# Designing a minibinder against a Campylobacter YopX family protein

The binder covers a patch of short strands and neighbouring loops on a YopX family protein from Campylobacter, where nonpolar side chains lie among acidic and other polar ones. This 67-residue minibinder faces the patch mainly with its first and third helices.

Target sequence: MREIKFRAWLESLQVMVFVHKIEFLDGRNYKIFFKNLQNGEYIDCALAPSSLISRSSAKGDRFVLMQYTGEVDQNGIEICEGDVVISYDTDALPGDEGIIVFQEGALGFLSDEKEFFPFTDTPAGSMDIVGNIHKNPGFLLEKKNERN

Starting binder sequence: MKFSPQRREAYEAMLEFLEEHRGDLEESEAEFVAEAKELLEKVESVDFDVSNEFVLKLHRLYKKYRR

Predicted starting complex, target first:
Amino acid sequence: MREIKFRAWLESLQVMVFVHKIEFLDGRNYKIFFKNLQNGEYIDCALAPSSLISRSSAKGDRFVLMQYTGEVDQNGIEICEGDVVISYDTDALPGDEGIIVFQEGALGFLSDEKEFFPFTDTPAGSMDIVGNIHKNPGFLLEKKNERN
Amino acid sequence: MKFSPQRREAYEAMLEFLEEHRGDLEESEAEFVAEAKELLEKVESVDFDVSNEFVLKLHRLYKKYRR
């Protein structure tokens, strides 16, 4: 069974955090709990898209949850949703830039030309993580500001 | 340092291409290519790390002119 891990991009703080707890509430509401990396304490304060703590009204209170894929890249680095990678599974140097997405019921590589290859078709071991869509937005990447 | 053989080959290929197209580069882009060449020399001579963000920026510059 794939190890279950998540990271989250905190839009207000513009930081990536490790998620240590997800609390599912009634309906479609949930909270994430993350570690304060500066002091090492787990935070009681949670972020939620529409929570009782009134975080639904501001753009900066939202977060993007990203799952660990269960795969590692050519350097043994864990690959998560939203990673920007170079795939060397093609025969052309210098490889192809793309992002790791969950699409069509599978995790995989979405090329800059919008062709999707699940990991069963393009091995993660041929990939090189070079960033993520939140820290490295660009021409290739989906617009993240539409998540408001 | 995580300058894998594949990353190194890609980095060198992109630099060669961009140098061949030097006349098409904007001034800031030509300066970036010169910096990328200097960083490659440092990786060879000392224990030096080129950031993922720098590698990605080089790849995107290459893509801009590859078309």

All structures and outcomes here are computed predictions of the interface, not measurements. Each design is built on the best design so far and compared with it.

## Helix 1 and the loop before it

Problem: Is the Ala13Ile variant, in the binder's helix 1, worth synthesizing for tighter binding?

Solution: Likely yes; predicted binding improves. Ala13 has no steady contact, whereas isoleucine reaches the target's Leu93. The new nonpolar contact plausibly outweighs the loss of the binder's Gln6 hydrogen bond to target Gln74 and Ala10 contact with target Tyr88. Ile13 is carried forward.

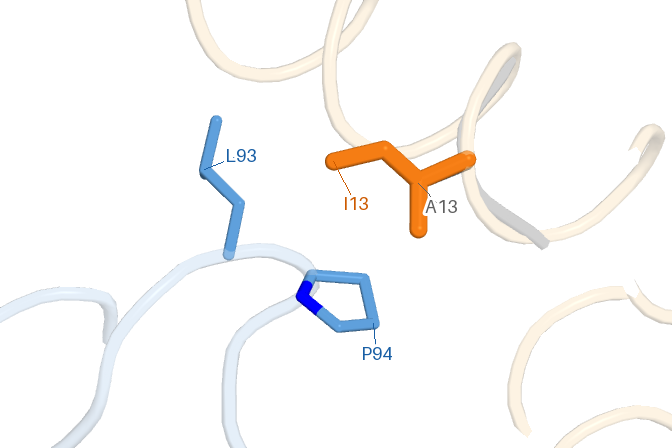
Ala13Ile near target Leu93 and Pro94, with the old side chain gray, the new one orange and target residues blue. Throughout, dashed lines are the polar contacts of just the one model drawn; a bond that most other predictions lack is treated as absent in the text.

Problem: True or false: Arg7Lys, in helix 1, strengthens binding.

Solution: False; modelled binding weakens, so Arg7 stays. Lysine preserves arginine's salt bridge to the target's Asp128 and adds packing against Asp128 and Tyr88. The contacts do not explain the decline, but positive charge alone seems insufficient here.

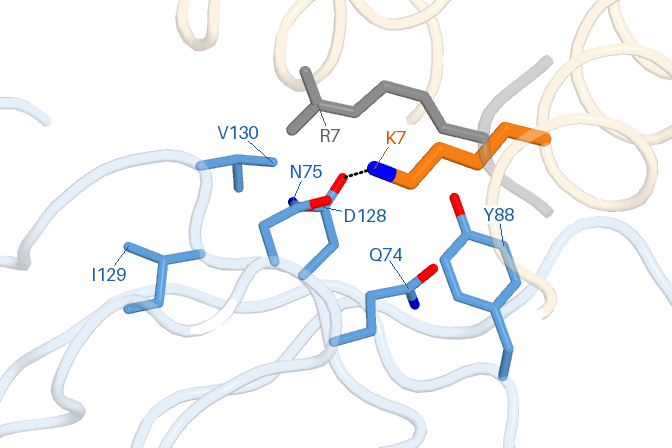
Arg7Lys with target Tyr88, Asp128 and Ile129.

Problem: Can a variant with Ser4Ala, Arg7Glu and Ile13Gln out-bind the best design so far?

Solution: No, it is predicted to fall far short and is dropped. No reliable bound arrangement emerges. Alanine lacks the hydroxyl with which Ser4 can bond to target Gln74, glutamate brings negative charge where Arg7 pairs with Asp128, and glutamine makes the partner of Leu93 polar. Any of these could contribute.

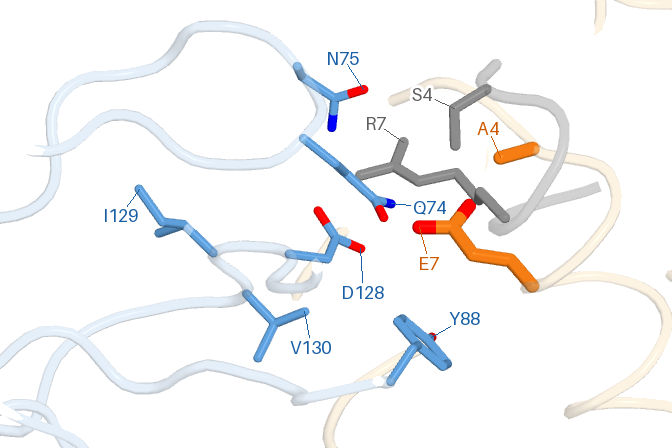
Arg7Glu and Ser4Ala with target Gln74, Asn75 and Asp128.

Problem: If Phe3Trp, in the binder's opening loop, were adopted, would it be worth keeping?

Solution: Yes, computed binding improves, and Trp3 joins the best design so far. Neither aromatic side chain touches the target steadily, so the contacts leave this gain unexplained.

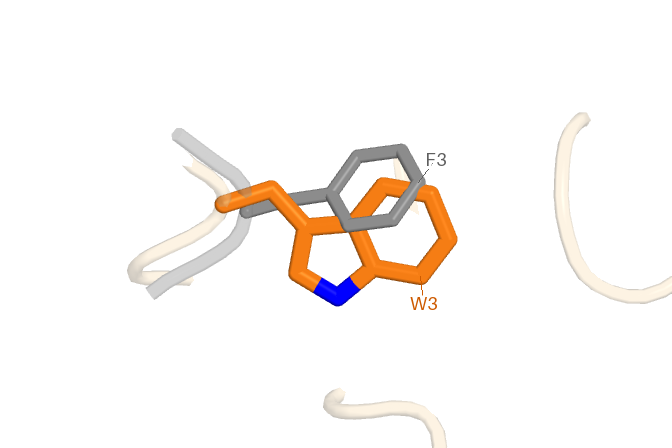
Phe3Trp, with no target residue close enough to be drawn.

## Where helices 1 and 3 meet the target

Problem: Briefly, what do Gln6Phe in helix 1 and Asn52Ala and Lys57Phe in helix 3 do to binding?

Solution: They greatly impair it in the prediction and are discarded. Phe6 rests against target Tyr88 as glutamine does, and position 57 makes no steady contact either way. Ala52 still touches target Val130 but loses asparagine's hydrogen bond to the Ile129 backbone, while the binder's Leu56 leaves target Val84. Looser seating of helix 3 may be responsible, though no single change can be blamed.

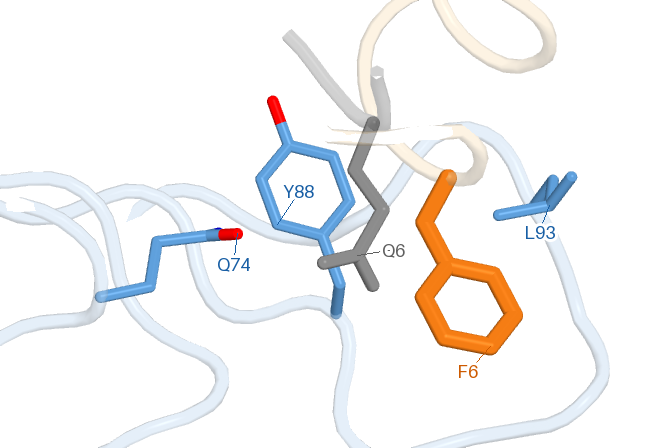
Gln6Phe with target Gln74, Tyr88 and Leu93.

Problem: Is a design with Arg7Ala, plus Val55Asp and Leu56Ala in helix 3, worth synthesizing?

Solution: No, it is expected to bind far worse. The model cannot place it on the target with confidence. Ala7 can supply neither arginine's salt bridge to Asp128 nor its hydrogen bond to the Ile129 backbone. Asp55 puts a charge where valine grazes Val130, and Ala56 shrinks a leucine that lies against Val84, Glu97, Val130 and Asn136. These effects cannot be separated, and none of the changes is kept.

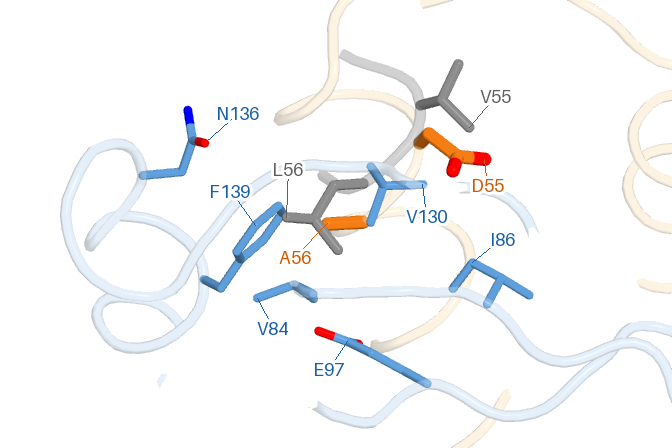
Leu56Ala and Val55Asp with target Val84, Ile86, Glu97 and Val130.

Problem: True or false: Arg60Glu, in helix 3, strengthens binding.

Solution: False; predicted binding is much weaker, and Arg60 remains. Arginine lies against the target's Glu97, forms a salt bridge with it and hydrogen-bonds to the Asn136 backbone. Glutamate holds no steady contact, probably because Glu97 repels it. The binder shifts: its Ser4 and Arg7 gain contacts around target Gln74 and Asn75, but its Glu9, Asn52 and Leu56 lose Leu93, Val130 and Val84, respectively.

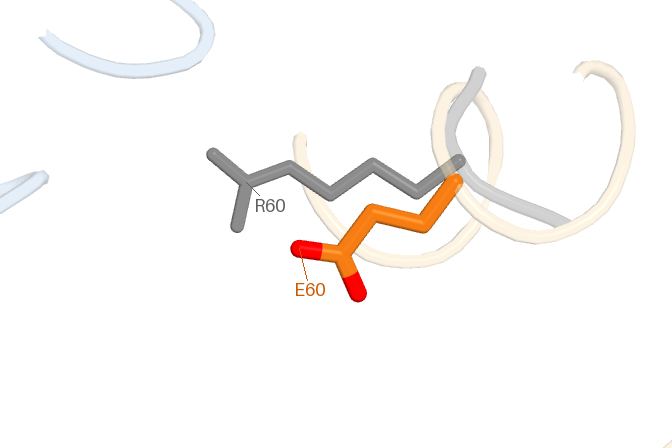
Arg60Glu, with the old binder laid onto the new pose and no target residue close enough to be drawn.

## The start of helix 1

Problem: Can the Arg7Leu variant out-bind the best design so far?

Solution: No, it falls far short in the model and is set aside. Leucine only brushes the target's Ile86, Tyr88 and Asp128. Its short hydrocarbon side chain cannot replace the Asp128 salt bridge or the hydrogen bond to the Ile129 backbone, which likely explains the drop.

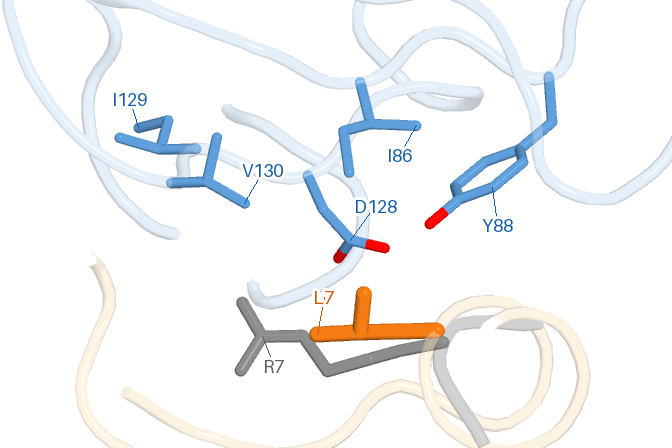
Arg7Leu with target Ile86, Tyr88, Asp128 and Ile129.

Problem: Would Ser4Thr, in the loop leading into helix 1, be worth keeping?

Solution: No, predicted binding declines, so Ser4 stays. Both residues touch and hydrogen-bond to the target's Gln74. Threonine's extra methyl group may suit the loop less well, but the contacts show no cause.

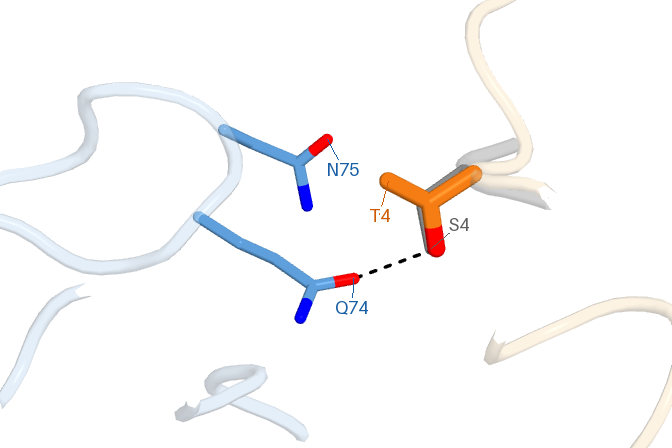
Ser4Thr with target Gln74 and Asn75.

Problem: Briefly, how does Arg7Ile affect binding?

Solution: It sharply impairs computed binding and is not adopted. Isoleucine sits against target Tyr88 but gives up arginine's bonds to Asp128 and Ile129. The binder's Met1 now touches Asp128, while its Ser4 loses the hydrogen bond to Gln74 and its Leu56 loses Val84. Nonpolar packing seems a poor substitute for arginine's polar bonds.

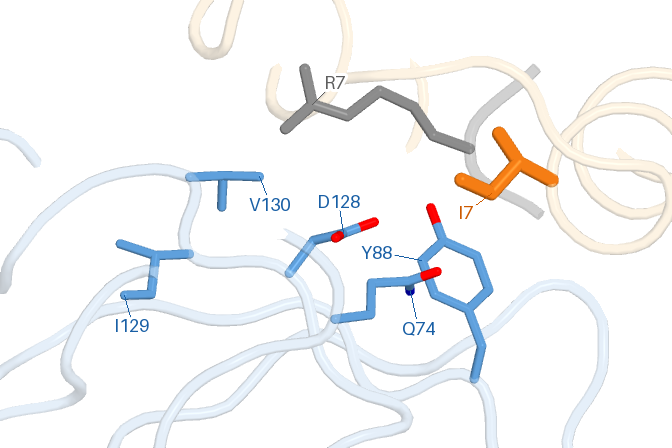
Arg7Ile with target Gln74, Tyr88, Asp128 and Ile129.

## Helix 3 over the target's valines

Problem: Is the Leu56Lys variant worth synthesizing for tighter binding?

Solution: Probably not; predicted binding looks unchanged, and Leu56 is retained. Leucine contacts target Val84, Glu97, Val130 and Asn136, whereas lysine keeps only Val130. The binder's His59 gains a contact with target Asp96. Lysine's hydrocarbon stem may stand in for part of leucine, suggesting some tolerance here.

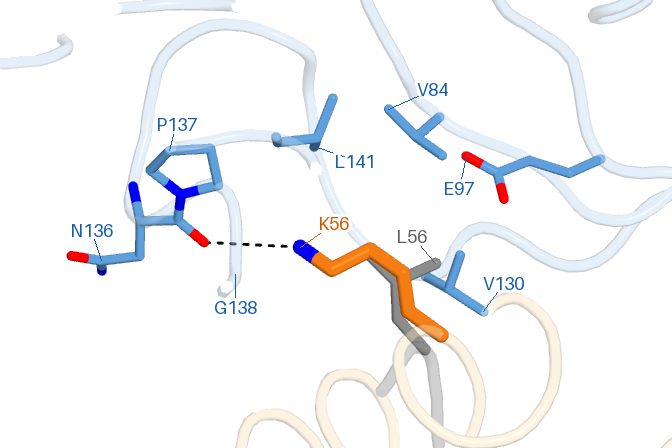
Leu56Lys with target Val84, Glu97, Val130 and Asn136.

Problem: True or false: Leu56Phe, Arg60Gln and Lys64Gln, all in helix 3, together strengthen binding.

Solution: False; modelled binding is far weaker, and the set is dropped. Phe56 keeps most of leucine's partners, trading target Asn136 for Phe139. Gln60 touches target Lys143 but loses the Glu97 salt bridge and the bond to the Asn136 backbone. Position 64 has no steady contact before or after. New contacts from the binder's Met1, Glu53 and His59 to target Asn75, Phe139 and Glu97, respectively, do not compensate. Losing Arg60 is a plausible cause, given Arg60Glu, but it is not isolated here.

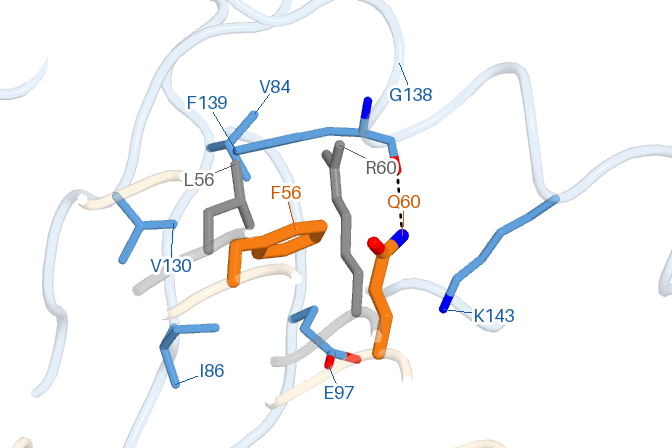
Leu56Phe and Arg60Gln with target Val84, Glu97, Val130, Phe139 and Lys143.

## The target's Pro94 loop

Problem: Can a variant with Met14Lys and Glu16Lys in helix 1 and Arg66Ser in helix 3 out-bind the best design so far?

Solution: Yes, the prediction says it can, and all three changes are carried forward. Lys14 lies against target Pro94 as methionine does and adds a hydrogen bond to its backbone. Positions 16 and 66 have no steady contacts in either version. The binder's Ile13 moves from Leu93 to Pro94, its Glu9 also leaves Leu93, and its Lys63 loses a salt bridge to Asp112. The new lysines might suit this acidic surface, but the credit belongs to the set.

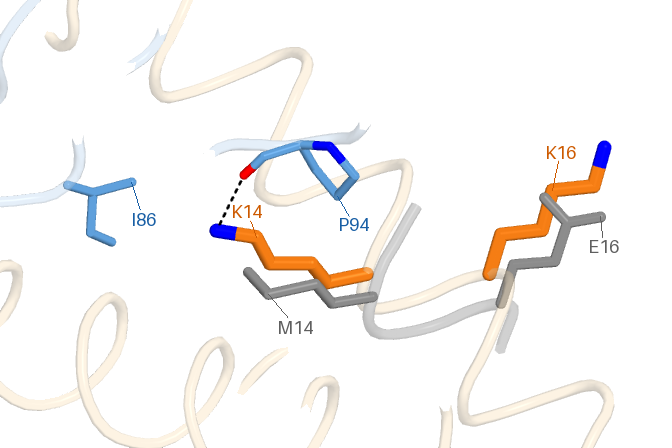
Met14Lys and Glu16Lys with target Ile86 and Pro94.

Problem: If Lys14Leu were adopted, would it be worth keeping?

Solution: Not especially; expected binding barely changes, so Lys14 stays. Leucine keeps the Pro94 packing without the backbone hydrogen bond. The binder's Glu9 and Ile13 regain target Leu93 and its Leu56 regains Glu97, while its Gln6 loses a hydrogen bond to Gln74. Lysine's bond therefore appears dispensable, or is offset by the recovered packing.

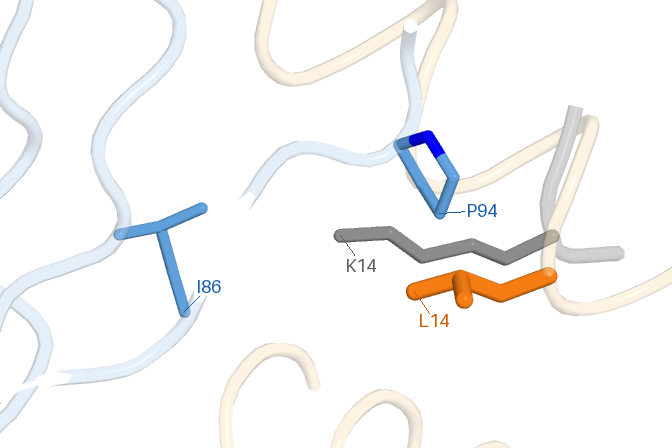
Lys14Leu with target Ile86 and Pro94.

## Along the target's strands

Problem: Briefly, what does Asn52Tyr, in helix 3, do to binding?

Solution: It greatly impairs predicted binding and is left out. Asparagine here touches target Val130. Tyrosine touches Ile129 as well, while the binder's Gln6 loses its hydrogen bond to Gln74. The ring may be too bulky for the helix to sit close against this strand, though the contacts do not establish that.

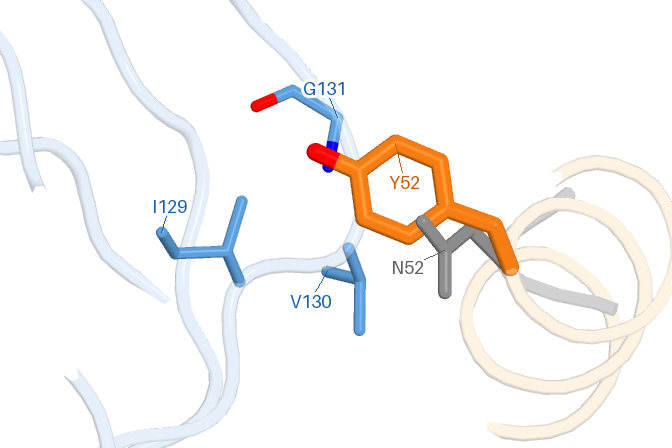
Asn52Tyr with target Ile129, Val130 and Gly131.

Problem: Is Arg7Leu worth synthesizing on the background that now carries Lys14, Lys16 and Ser66?

Solution: No, it is predicted to bind worse, though the decline is smaller than before. Arginine lies against target Asp128, forms a salt bridge with it and bonds to the Ile129 backbone. Leucine merely skims Tyr88 and Asp128, and the binder's Ser4 loses its hydrogen bond to Gln74. The lost polar bonds are again the likely cause, and Arg7 stays.

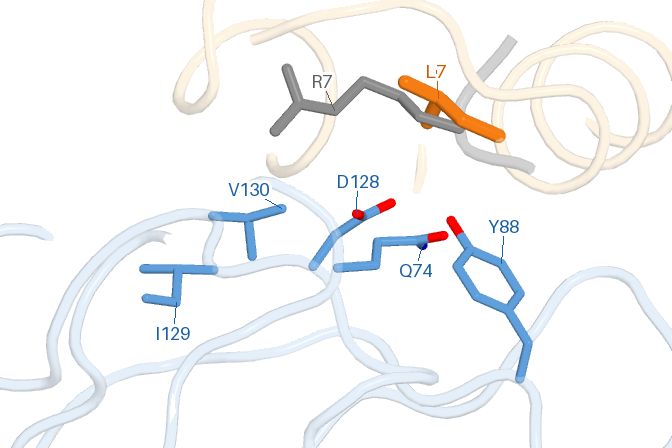
Arg7Leu with target Gln74, Tyr88, Asp128 and Ile129.

Problem: True or false: His59Tyr, in helix 3, strengthens binding.

Solution: False; computed binding is much weaker, and His59 is kept. Tyrosine preserves histidine's contacts with target Ile86 and Asp96, and also touches Glu97 and hydrogen-bonds to its backbone. However, the binder's Arg60 stops packing against Glu97 and its Ile13 leaves Pro94. The longer side chain may gain its contacts by displacing its neighbours.

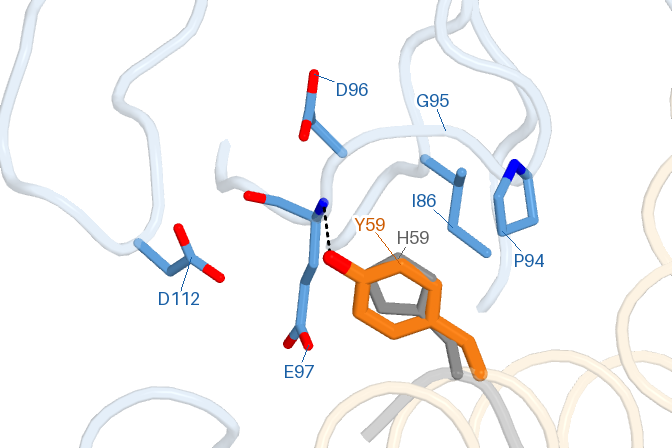
His59Tyr with target Ile86, Pro94, Asp96 and Glu97.

## What the target wants from a binder

The best design overall carries Phe3Trp, Ala13Ile, Met14Lys, Glu16Lys and Arg66Ser. It is predicted to bind far better than the starting design, with a confidently modelled interface.

Final binder sequence: MKWSPQRREAYEIKLKFLEEHRGDLEESEAEFVAEAKELLEKVESVDFDVSNEFVLKLHRLYKKYSR

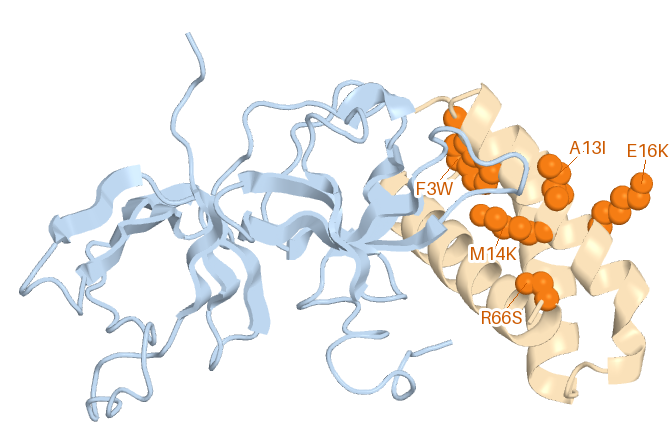
The whole final complex, with the target pale blue, the binder pale orange and side chains that differ from the start as orange spheres.

The predictions favor two arginines on the binder: Arg7, engaging the target's Asp128 and Ile129 backbone, and Arg60, paired with Glu97. Even lysine falls short at position 7. Nearby, they prefer serine to threonine at position 4, against target Gln74.

The binder's Ala10, Ile13, Lys14 and Tyr62 gather around the target's Pro94. Isoleucine is favored over alanine at 13, while lysine and leucine serve about equally at 14. On helix 3, Asn52, Val55 and Leu56 cover target Val130, and His59 covers Ile86 and Asp96. Modest side chains appear to suit 52 and 59, and position 56 accepts leucine or lysine. Tryptophan is favored at position 3, for reasons the contacts do not reveal.

The predictions argue against nonpolar residues at 7, negative charge at 60 and tyrosine at 52 or 59, even where the replacement adds contacts.